Scientist: The target is a PH domain-containing protein from Arenimonas, possibly just one domain of it: MDERDEWLTRLRKMRLSWPVRCARTFTPEEMARLSEGLWPASLEDRWVVWHDAGLLRAWRGATGECIYEAELTVDDGGAGHCRILRVCDEPDMYTRSAADAGELDRFEGVLALLLGRRREAAA
The starting nanobody, numbered sequentially along its chain, is: QVQLAESGGGLVQPGGSLRLSCSASGGLSGIDLMGWYRQAPGKQRELVASIYVRNGKITNYADSVKGRFTISRDNVEKRVYLEMNNLKPEDTAVYYCNAEGADDYYWGQGTQVTVSS

Predicted structure:
């Protein structure tokens, strides 16, 4: 059983959430990285991040709770598009930012843990 | 800013018990979860147990410690405890307290637990 399979037994589905409008797009190369996923091997990787079957999710590595869930559509060119980001709405587990933009900023920070490790794109 | 301090480590025989304590100073605003990790020589740091700071009934444990270890908290004194029973040589490690929120995370300096006959 590989490390991803062990993680998948611990990861939970999102229960209560609220929607945030999202306009994030992903290049085909980024979509490939998201489908490979981020599976923690060190303390720097506090998040599990993985795209599967049109859902990009981020889980808290310590507990397996799903904090972010983005529905992605893939266009004819292989690029991914997010319209809705679902954010955990369980205040006992997750401290909400003051505004939707704050959640989008947090989500970008989580994505950067995975996407920031790829080769640099031209500026 | 949160500062974490661990105590309660030491040398114990197999089958013995220890209680680790972690005190948090500076408040817990923005912190969702506190917990314990451990790192044995030559291994990566791994989660042992976690507890949500706003609902201490919500806990999580590594499979290797379920039934032997109990995490709890004292909201008044801002402390988190790890009661470790029926200790085994495999539990030998430096134990680190952790506090985590969406934007921030903090680590203590660690306390050594050694289980040896």
């Amino acid at each position: 059983m590989d490390e991803r399979d062990e993680w998948l037994t611990r990861l939970r589905k999102m229960r209560l959430s609220w929607p945030v409008r999202c306009a994030r797009t992903f290049t085909p190369e980024e979509m490939a990285r998201l489908s490979e996923g981020l599976w923690p091997a060190s303390l720097e990787d506090r998040w599990v991040v993985w795209h599967d079957a049109g859902l990009l999710r981020a889980w808290r590595g310590a507990t397996g709770e799903c904090i972010y869930e983005a529905e992605l559509t893939v266009d004819d060119g292989g690029a991914g598009h997010c319209r809705i980001l679902r954010v955990c709405d369980e205040p006992d587990m997750y401290t909400r930012s003051a505004a939707d933009a704050g959640e989008l900023d947090r989500f970008e920070g989580v994505l950067a843990l995975l996407l920031g490790r790829r080769r640099e794109a031209a500026a | 800013q949160v500062q974490l301090a661990e105590s309660g480590g030491g040398l114990v025989q197999p089958g013995g018990s220890l209680r680790l304590s972690c005190s948090a100073s500076g408040g817990l605003s923005g912190i969702d979860l506190m917990g314990w990790y451990r790192q044995a020589p030559g291994k990566q740091r791994e989660l042992v147990a976690s507890i949500y700071v706003r609902n201490g009934k919500i806990t999580n444990y590594a499979d290797s410690v379920k039934g032997r270890f109990t995490i709890s908290r004292d909201n008044v004194e801002k402390r988190v405890y790890l009661e470790m029973n029926n200790l085994k040589p495999e539990d030998t490690a430096v134990y680190y307290c952790n506090a985590e929120g969406a934007d921030d995370y903090y680590w203590g300096q660690g306390t050594q637990v050694t289980v040896s006959s």

Colleague: All the structures and binding outcomes here are computed, not measured.

Scientist: The first round is Y52R in CDR2. The binder's Tyr52 hydrogen-bonds to target Arg60 and Thr63 and rests against Thr63 and Met93. Would you call the result a stronger or weaker binder?

Colleague: Neither; predicted binding is comparable, so the starting design remains the current lead. Arginine forms a salt bridge with target Glu65 and bonds to the Met93 backbone, but it sits near the positive Arg12, and binder Asp32 loses some packing. The gains and costs probably cancel.

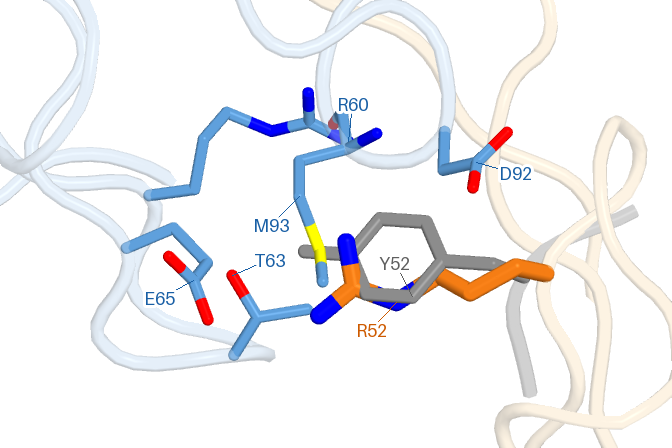
Y52R near target Arg60, Thr63, Glu65 and Met93, with the old side chain gray, the new one orange and target residues blue. Throughout, dashed lines are the polar contacts of just the one model drawn; the text follows the consensus of the predictions, so the two can differ.

Scientist: Next come L33M and N55L. Leu33 in CDR1 touches target Thr63, and Asn55 in CDR2 hydrogen-bonds to target Asp92. Would this variant outcompete the current lead?

Colleague: No, it is predicted to lose badly, with no reliable bound arrangement. Leucine cannot replace asparagine's hydrogen bond, which may matter, but either swap could be responsible.

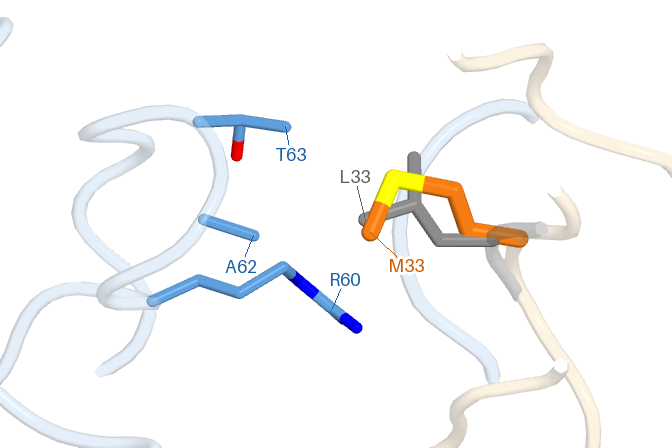
L33M beside target Arg60, Ala62 and Thr63.

Scientist: Give me a call on S50Q with Y52D, both in CDR2. Ser50 only grazes target Thr63, while Tyr52 reaches Arg60, Thr63 and Met93. Keep, cut, or indifferent?

Colleague: Cut; predicted binding falls sharply, and the placement becomes uncertain. Arginine was tolerated at 52, so that position may need a large side chain, or may dislike an acid near target Glu65. Gln50 could also contribute.

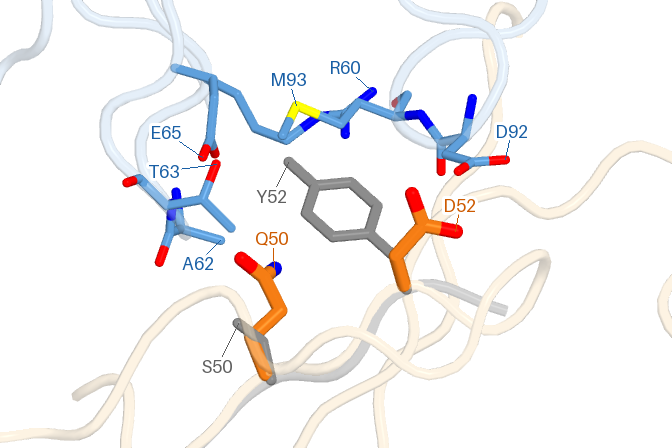
Y52D and S50Q laid onto the earlier pose, near target Ala62, Thr63, Glu65 and Met93.

Scientist: In CDR3, Ala102 nestles against target Tyr94 and Arg106. Does A102K make a stronger or weaker binder?

Colleague: Weaker, by prediction, so it is dropped. Lysine pairs with target Glu103 and gains hydrogen bonds to Tyr94, Ser97 and, through its backbone, Arg46. But it brings positive charge close to Arg106, and binder Asp32 loses its packing with Arg60. Those costs seem to outweigh the new bonds.

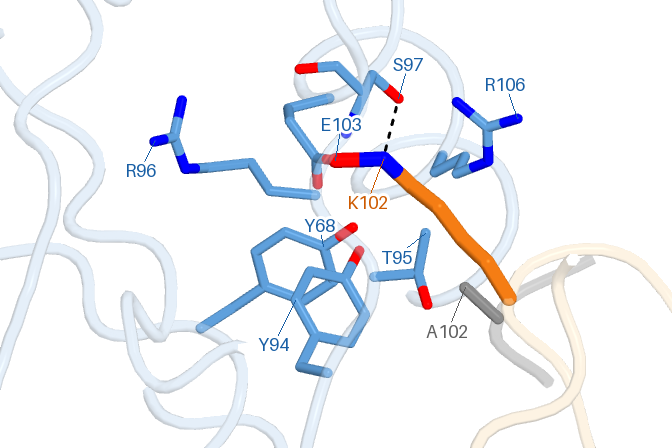
A102K among target Tyr94, Ser97, Glu103 and Arg106.

Scientist: Now E100D with A102P, both in CDR3. Glu100 forms salt bridges with target Arg46 and Arg60 and lies along Arg60; Ala102 meets Tyr94 and Arg106. Would the pair beat the current lead?

Colleague: Plausibly not; the predictions look evenly matched, so the lead stays. Proline adds contact with target Thr95. The shorter Asp100 keeps the salt bridges but loses the packing, and binder Tyr52 loses its hydrogen bonds. A gain may be masking a loss.

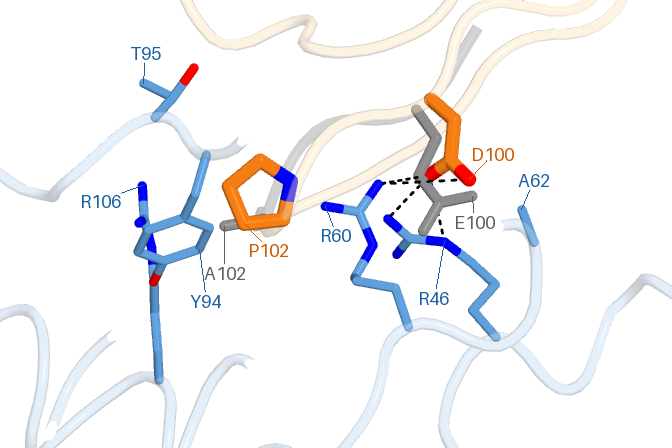
A102P and E100D with target Arg46, Arg60, Tyr94, Thr95 and Arg106.

Scientist: Then take A102P alone, replacing that same alanine against target Tyr94 and Arg106. Keep, cut, or indifferent?

Colleague: Keep; predicted binding improves, and this becomes the current lead. Proline touches target Tyr94, Thr95 and Arg106, probably filling the space better without adding charge, and it may stiffen the loop. This also suggests that E100D cancelled the benefit in the previous round.

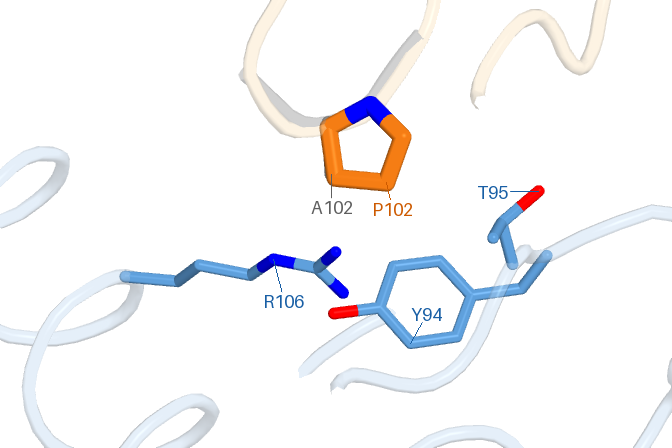
A102P against target Tyr94, Thr95 and Arg106.

Scientist: Asp104 in CDR3 just brushes target Arg46. Is D104T stronger or weaker?

Colleague: Neither; modelled binding is comparable, and Asp104 stays. Thr104 bonds to target Arg46 through its backbone, which any residue could supply, so the side chain seems to matter little.

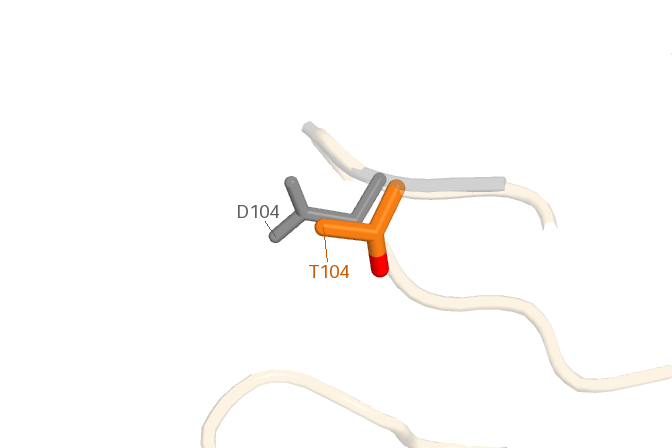
D104T, with no target residue close enough to draw.

Scientist: Back in CDR2, we have S50R and K57R. Ser50 hardly reaches target Thr63, and Lys57 has no lasting contact. Would this variant outcompete the current lead?

Colleague: Yes, it is predicted to, and both swaps carry forward. Arg50 touches target Ala62 and bonds to its backbone, while Arg57 forms a salt bridge with Glu65, though near Arg12. Binder Tyr52 gives up its hydrogen bonds and Asp32 its packing with Arg60. The added reach probably outweighs that, but neither arginine can be credited alone.

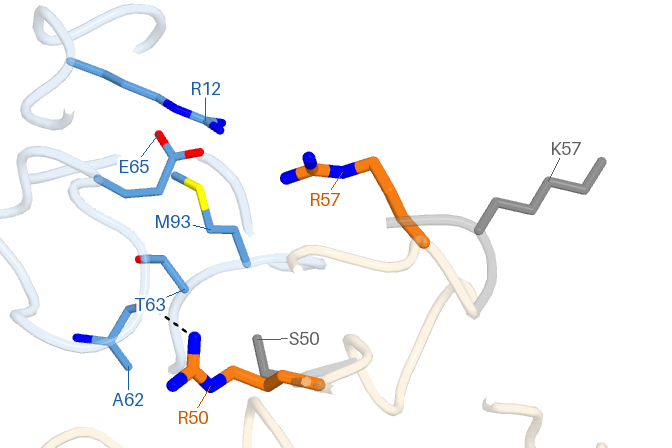
S50R and K57R near target Arg12, Ala62, Thr63 and Glu65.

Scientist: Give me a call on L33N with I58P. Leu33 leans on target Thr63, and Ile58 in CDR2 makes no steady contact.

Colleague: Keep; computed binding improves, making this the current lead. Asn33 still touches Thr63 and Pro58 stays clear of the target, so their own contacts don't explain it. The effect may be indirect: binder Tyr52 now touches and hydrogen-bonds to target Glu65, and Asp32 regains its packing with Arg60, although Arg50 loses its backbone bond to Ala62.

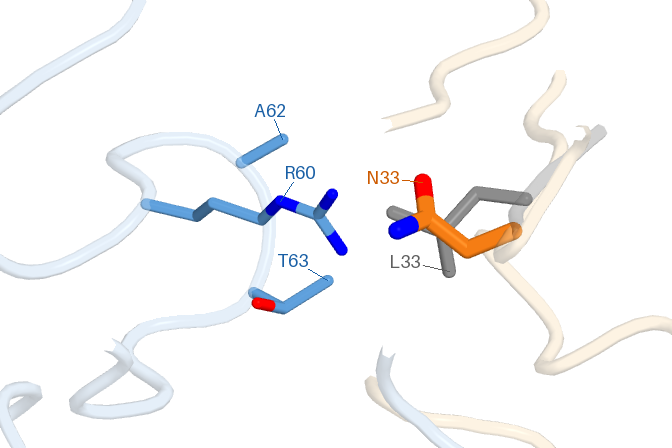
L33N beside target Arg60, Ala62 and Thr63.

Scientist: What about D32Y with P102R? Asp32 in CDR1 forms a salt bridge with target Arg60, hydrogen-bonds to Thr95, and touches Met93 and Tyr94. Pro102 sits against Tyr94, Thr95 and Arg106. Stronger or weaker?

Colleague: Far weaker in the prediction, with no dependable pose, so both are dropped. Tyrosine removes the charge facing Arg60, and arginine would put a positive charge near Arg106, as lysine did. Either could be to blame.

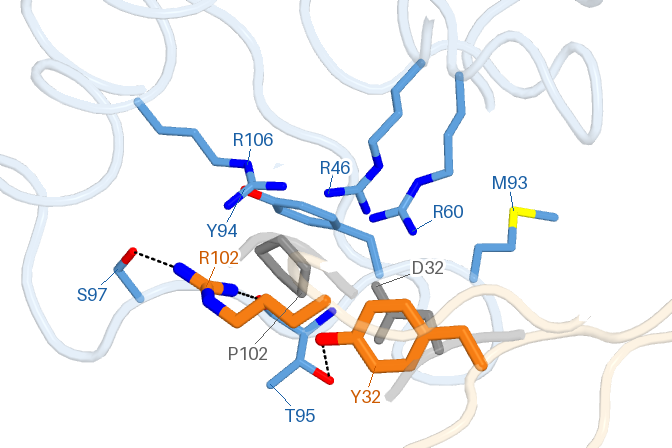
P102R and D32Y with target Arg60, Met93, Tyr94, Thr95 and Arg106.

Scientist: Next are D103Y and Y105L in CDR3. Asp103 pairs with target Arg106; Tyr105 bonds to the Leu43 backbone and lies against Glu44 and Arg46. Would they beat the current lead?

Colleague: No, they are expected to lose. Tyr103 touches target Arg106 and makes a backbone bond to Arg46, but the salt bridge is gone. Leu105 keeps only the Arg46 contact, and binder Pro102 slips off Tyr94. The lost polar contacts are a likely cause, though the swaps can't be separated.

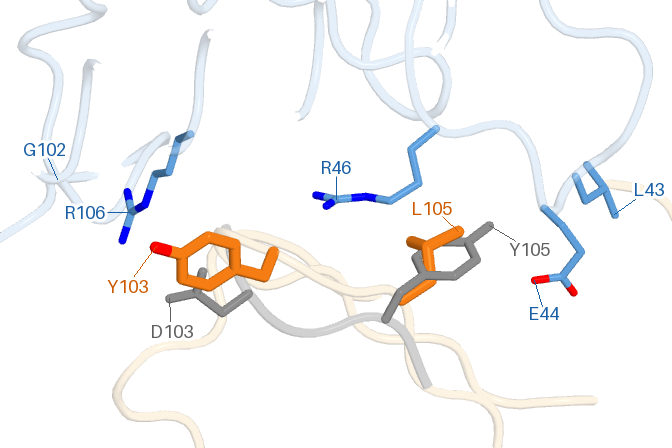
Y105L and D103Y near target Leu43, Glu44, Arg46 and Arg106.

Scientist: N33D comes with P102T. Asn33 touches target Thr63, and Pro102 covers Tyr94, Thr95 and Arg106. Keep, cut, or indifferent?

Colleague: Cut; predicted binding worsens greatly. Asp33 gains a salt bridge with target Arg60, but binder Asp32 loses its own, and Arg50 ends up near that same positive charge. Thr102 keeps Arg106 and makes a backbone bond to Arg46, yet leaves Tyr94 and Thr95. The new acid may merely displace Asp32 while the loop loses its fit.

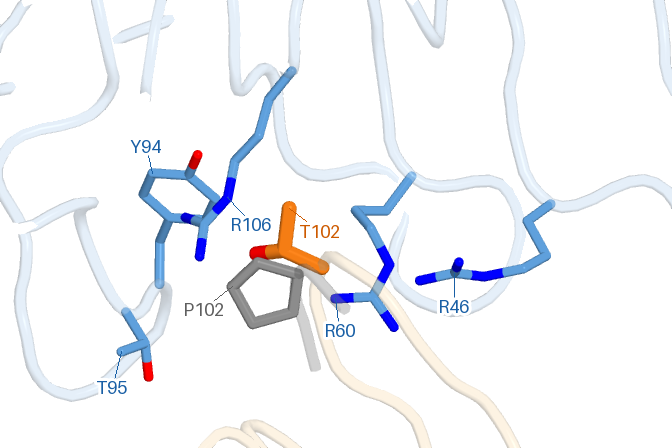
P102T among target Arg46, Tyr94, Thr95 and Arg106.

Scientist: Suppose we make N33K and E100I. Asn33 meets target Thr63, while Glu100 lies against Arg46 and Arg60, forming salt bridges with both. Stronger or weaker?

Colleague: Much weaker, as modelled, and no convincing complex emerges. Together the swaps remove an acid and add a base near the target's arginines, probably spoiling the charge match.

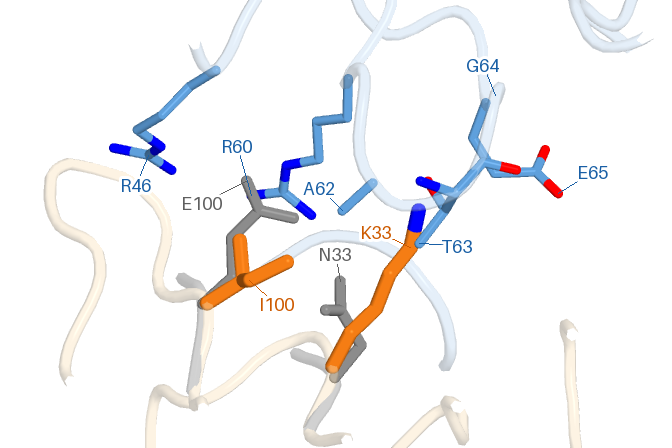
E100I and N33K laid onto the earlier pose, near target Arg46, Arg60 and Thr63.

Scientist: Now R54G and G101E. Arg54 in CDR2 hydrogen-bonds to target Thr95 and the Pro91 backbone, and touches Asp92. Gly101 in CDR3 bonds through its backbone to Arg46. Would this outcompete the current lead?

Colleague: No, it is predicted to fall far behind, without a trustworthy pose. Glycine erases the side chain at 54, while glutamate might crowd position 101 or disturb the loop. Their shares are unknown.

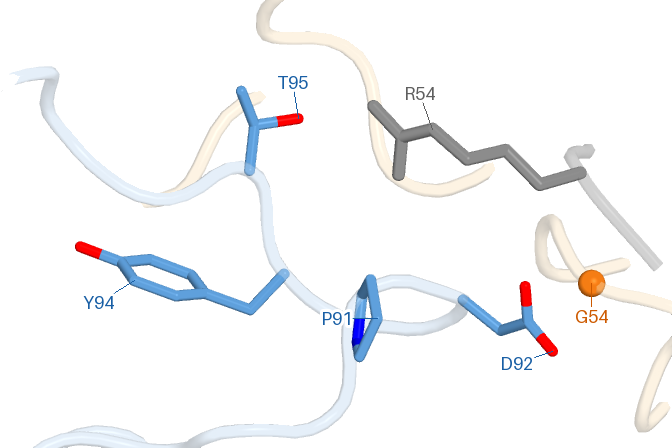
R54G laid onto the earlier pose, beside target Pro91, Asp92 and Thr95.

Scientist: Give me a call on D32L with E100D. Asp32 engages target Arg60 and the stretch from Met93 to Thr95; Glu100 spans Arg46 and Arg60.

Colleague: Cut; computed binding drops steeply. Leu32 touches only Tyr94, and Asp100 pairs only with Arg60. Binder Gly101 and Pro102 also lose contacts, while Tyr52 and Tyr105 find new partners. Since E100D did less harm earlier, I suspect the missing acid at 32, though this pair cannot prove it.

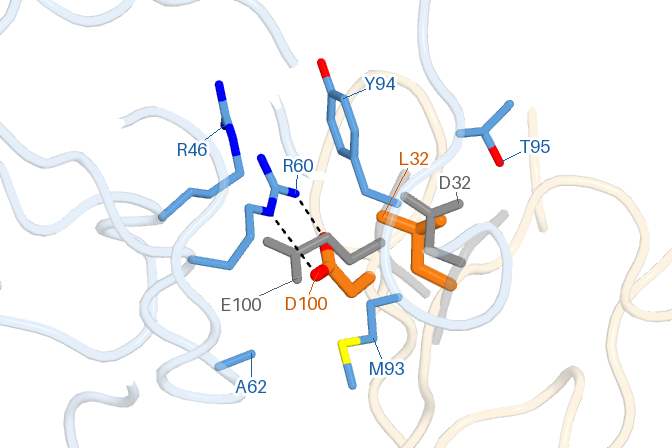
D32L and E100D with target Arg46, Arg60, Tyr94 and Thr95.

Scientist: And D32M alone, replacing the aspartate that bonds to target Arg60 and Thr95? Stronger or weaker?

Colleague: Far weaker, the prediction says. Methionine still touches target Met93, Tyr94 and Thr95, but the salt bridge and hydrogen bonds vanish, and binder Glu100 and Gly101 let go of Arg46. This single swap suggests that packing cannot replace the carboxylate, consistent with the tyrosine and leucine variants.

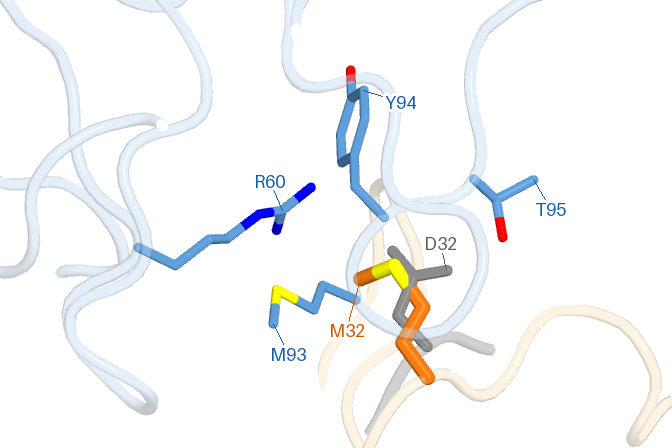
D32M among target Arg60, Met93, Tyr94 and Thr95.

Scientist: Consider R54I with Y105F. Arg54 holds target Pro91, Asp92 and Thr95, and Tyr105 meets Leu43, Glu44 and Arg46. Would the pair beat the current lead?

Colleague: No, it loses heavily in the prediction. Ile54 has no stable contact, and Phe105 lands on a different patch, target Pro19, Val20, Arg21 and Ile84. Binder Glu100 also loses its salt bridge with Arg60. Removing hydrogen-bonding groups from both loops may leave the nanobody poorly anchored.

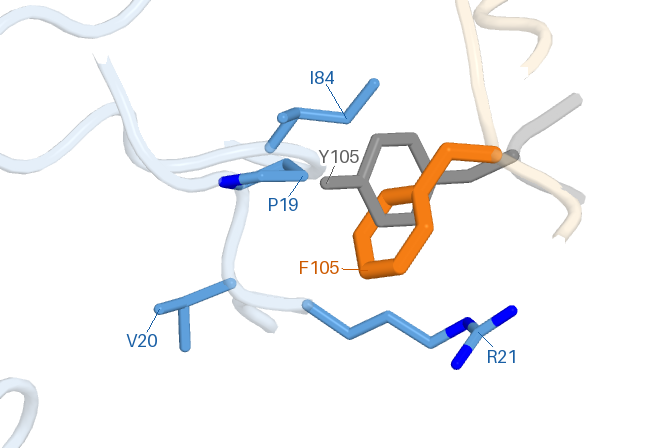
Y105F with the old binder laid onto the new pose, near target Pro19, Val20, Arg21 and Ile84.

Scientist: D104E lengthens the aspartate that skims target Arg46. Keep, cut, or indifferent?

Colleague: Indifferent; predicted binding is flat, and the lead stands. Glutamate makes equally little contact, which, like threonine, suggests a tolerant position.

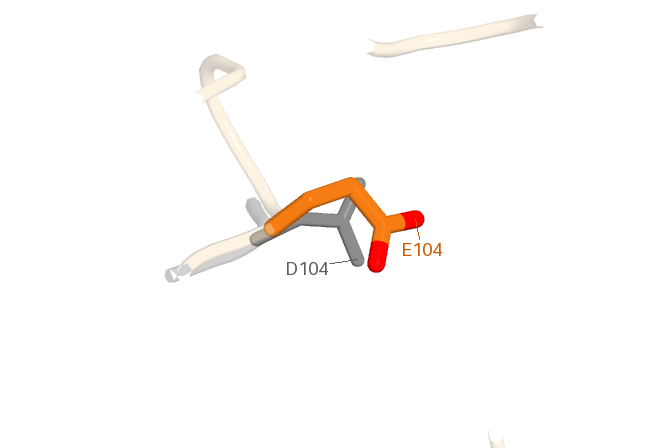
D104E, with no target residue near enough to draw.

Scientist: Which design comes out best overall?

Colleague: The one carrying L33N, S50R, K57R, I58P and A102P. It is predicted to bind far better than the start, with a confidently modelled interface: QVQLAESGGGLVQPGGSLRLSCSASGGLSGIDNMGWYRQAPGKQRELVARIYVRNGRPTNYADSVKGRFTISRDNVEKRVYLEMNNLKPEDTAVYYCNAEGPDDYYWGQGTQVTVSS

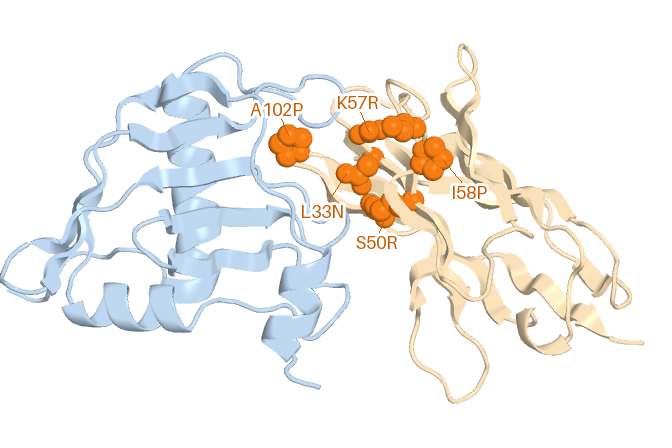
The final complex, target pale blue and binder pale orange, with side chains that differ from the start as orange spheres.

Scientist: So what does this target want from a binder?

Colleague: The predictions favor acids facing its arginines: binder Asp32 at target Arg60, Glu100 spanning Arg46 and Arg60, and probably Asp103 at Arg106. They also favor a compact, uncharged proline at 102, against target Tyr94 and Thr95. The evidence is most direct for 32 and 102.

Paired swaps support hydrogen-bonding side chains at binder Arg54 and Asn55, near target Asp92, and at Tyr105, near Leu43. Position 52 accepts tyrosine or arginine, and framework Tyr37, Arg45 and Trp107 cover target Leu43, though they go untested. Arg50 with Arg57, and Asn33 with Pro58, are favored as pairs, although neither 57 nor 58 holds a steady contact in the final model. Position 104 looks flexible.

The predictions argue against trading polar anchors for hydrophobic side chains, shortening Glu100, or placing positive charge beside target Arg106. A new salt bridge is no guarantee of better predicted binding when it disturbs the contacts already there.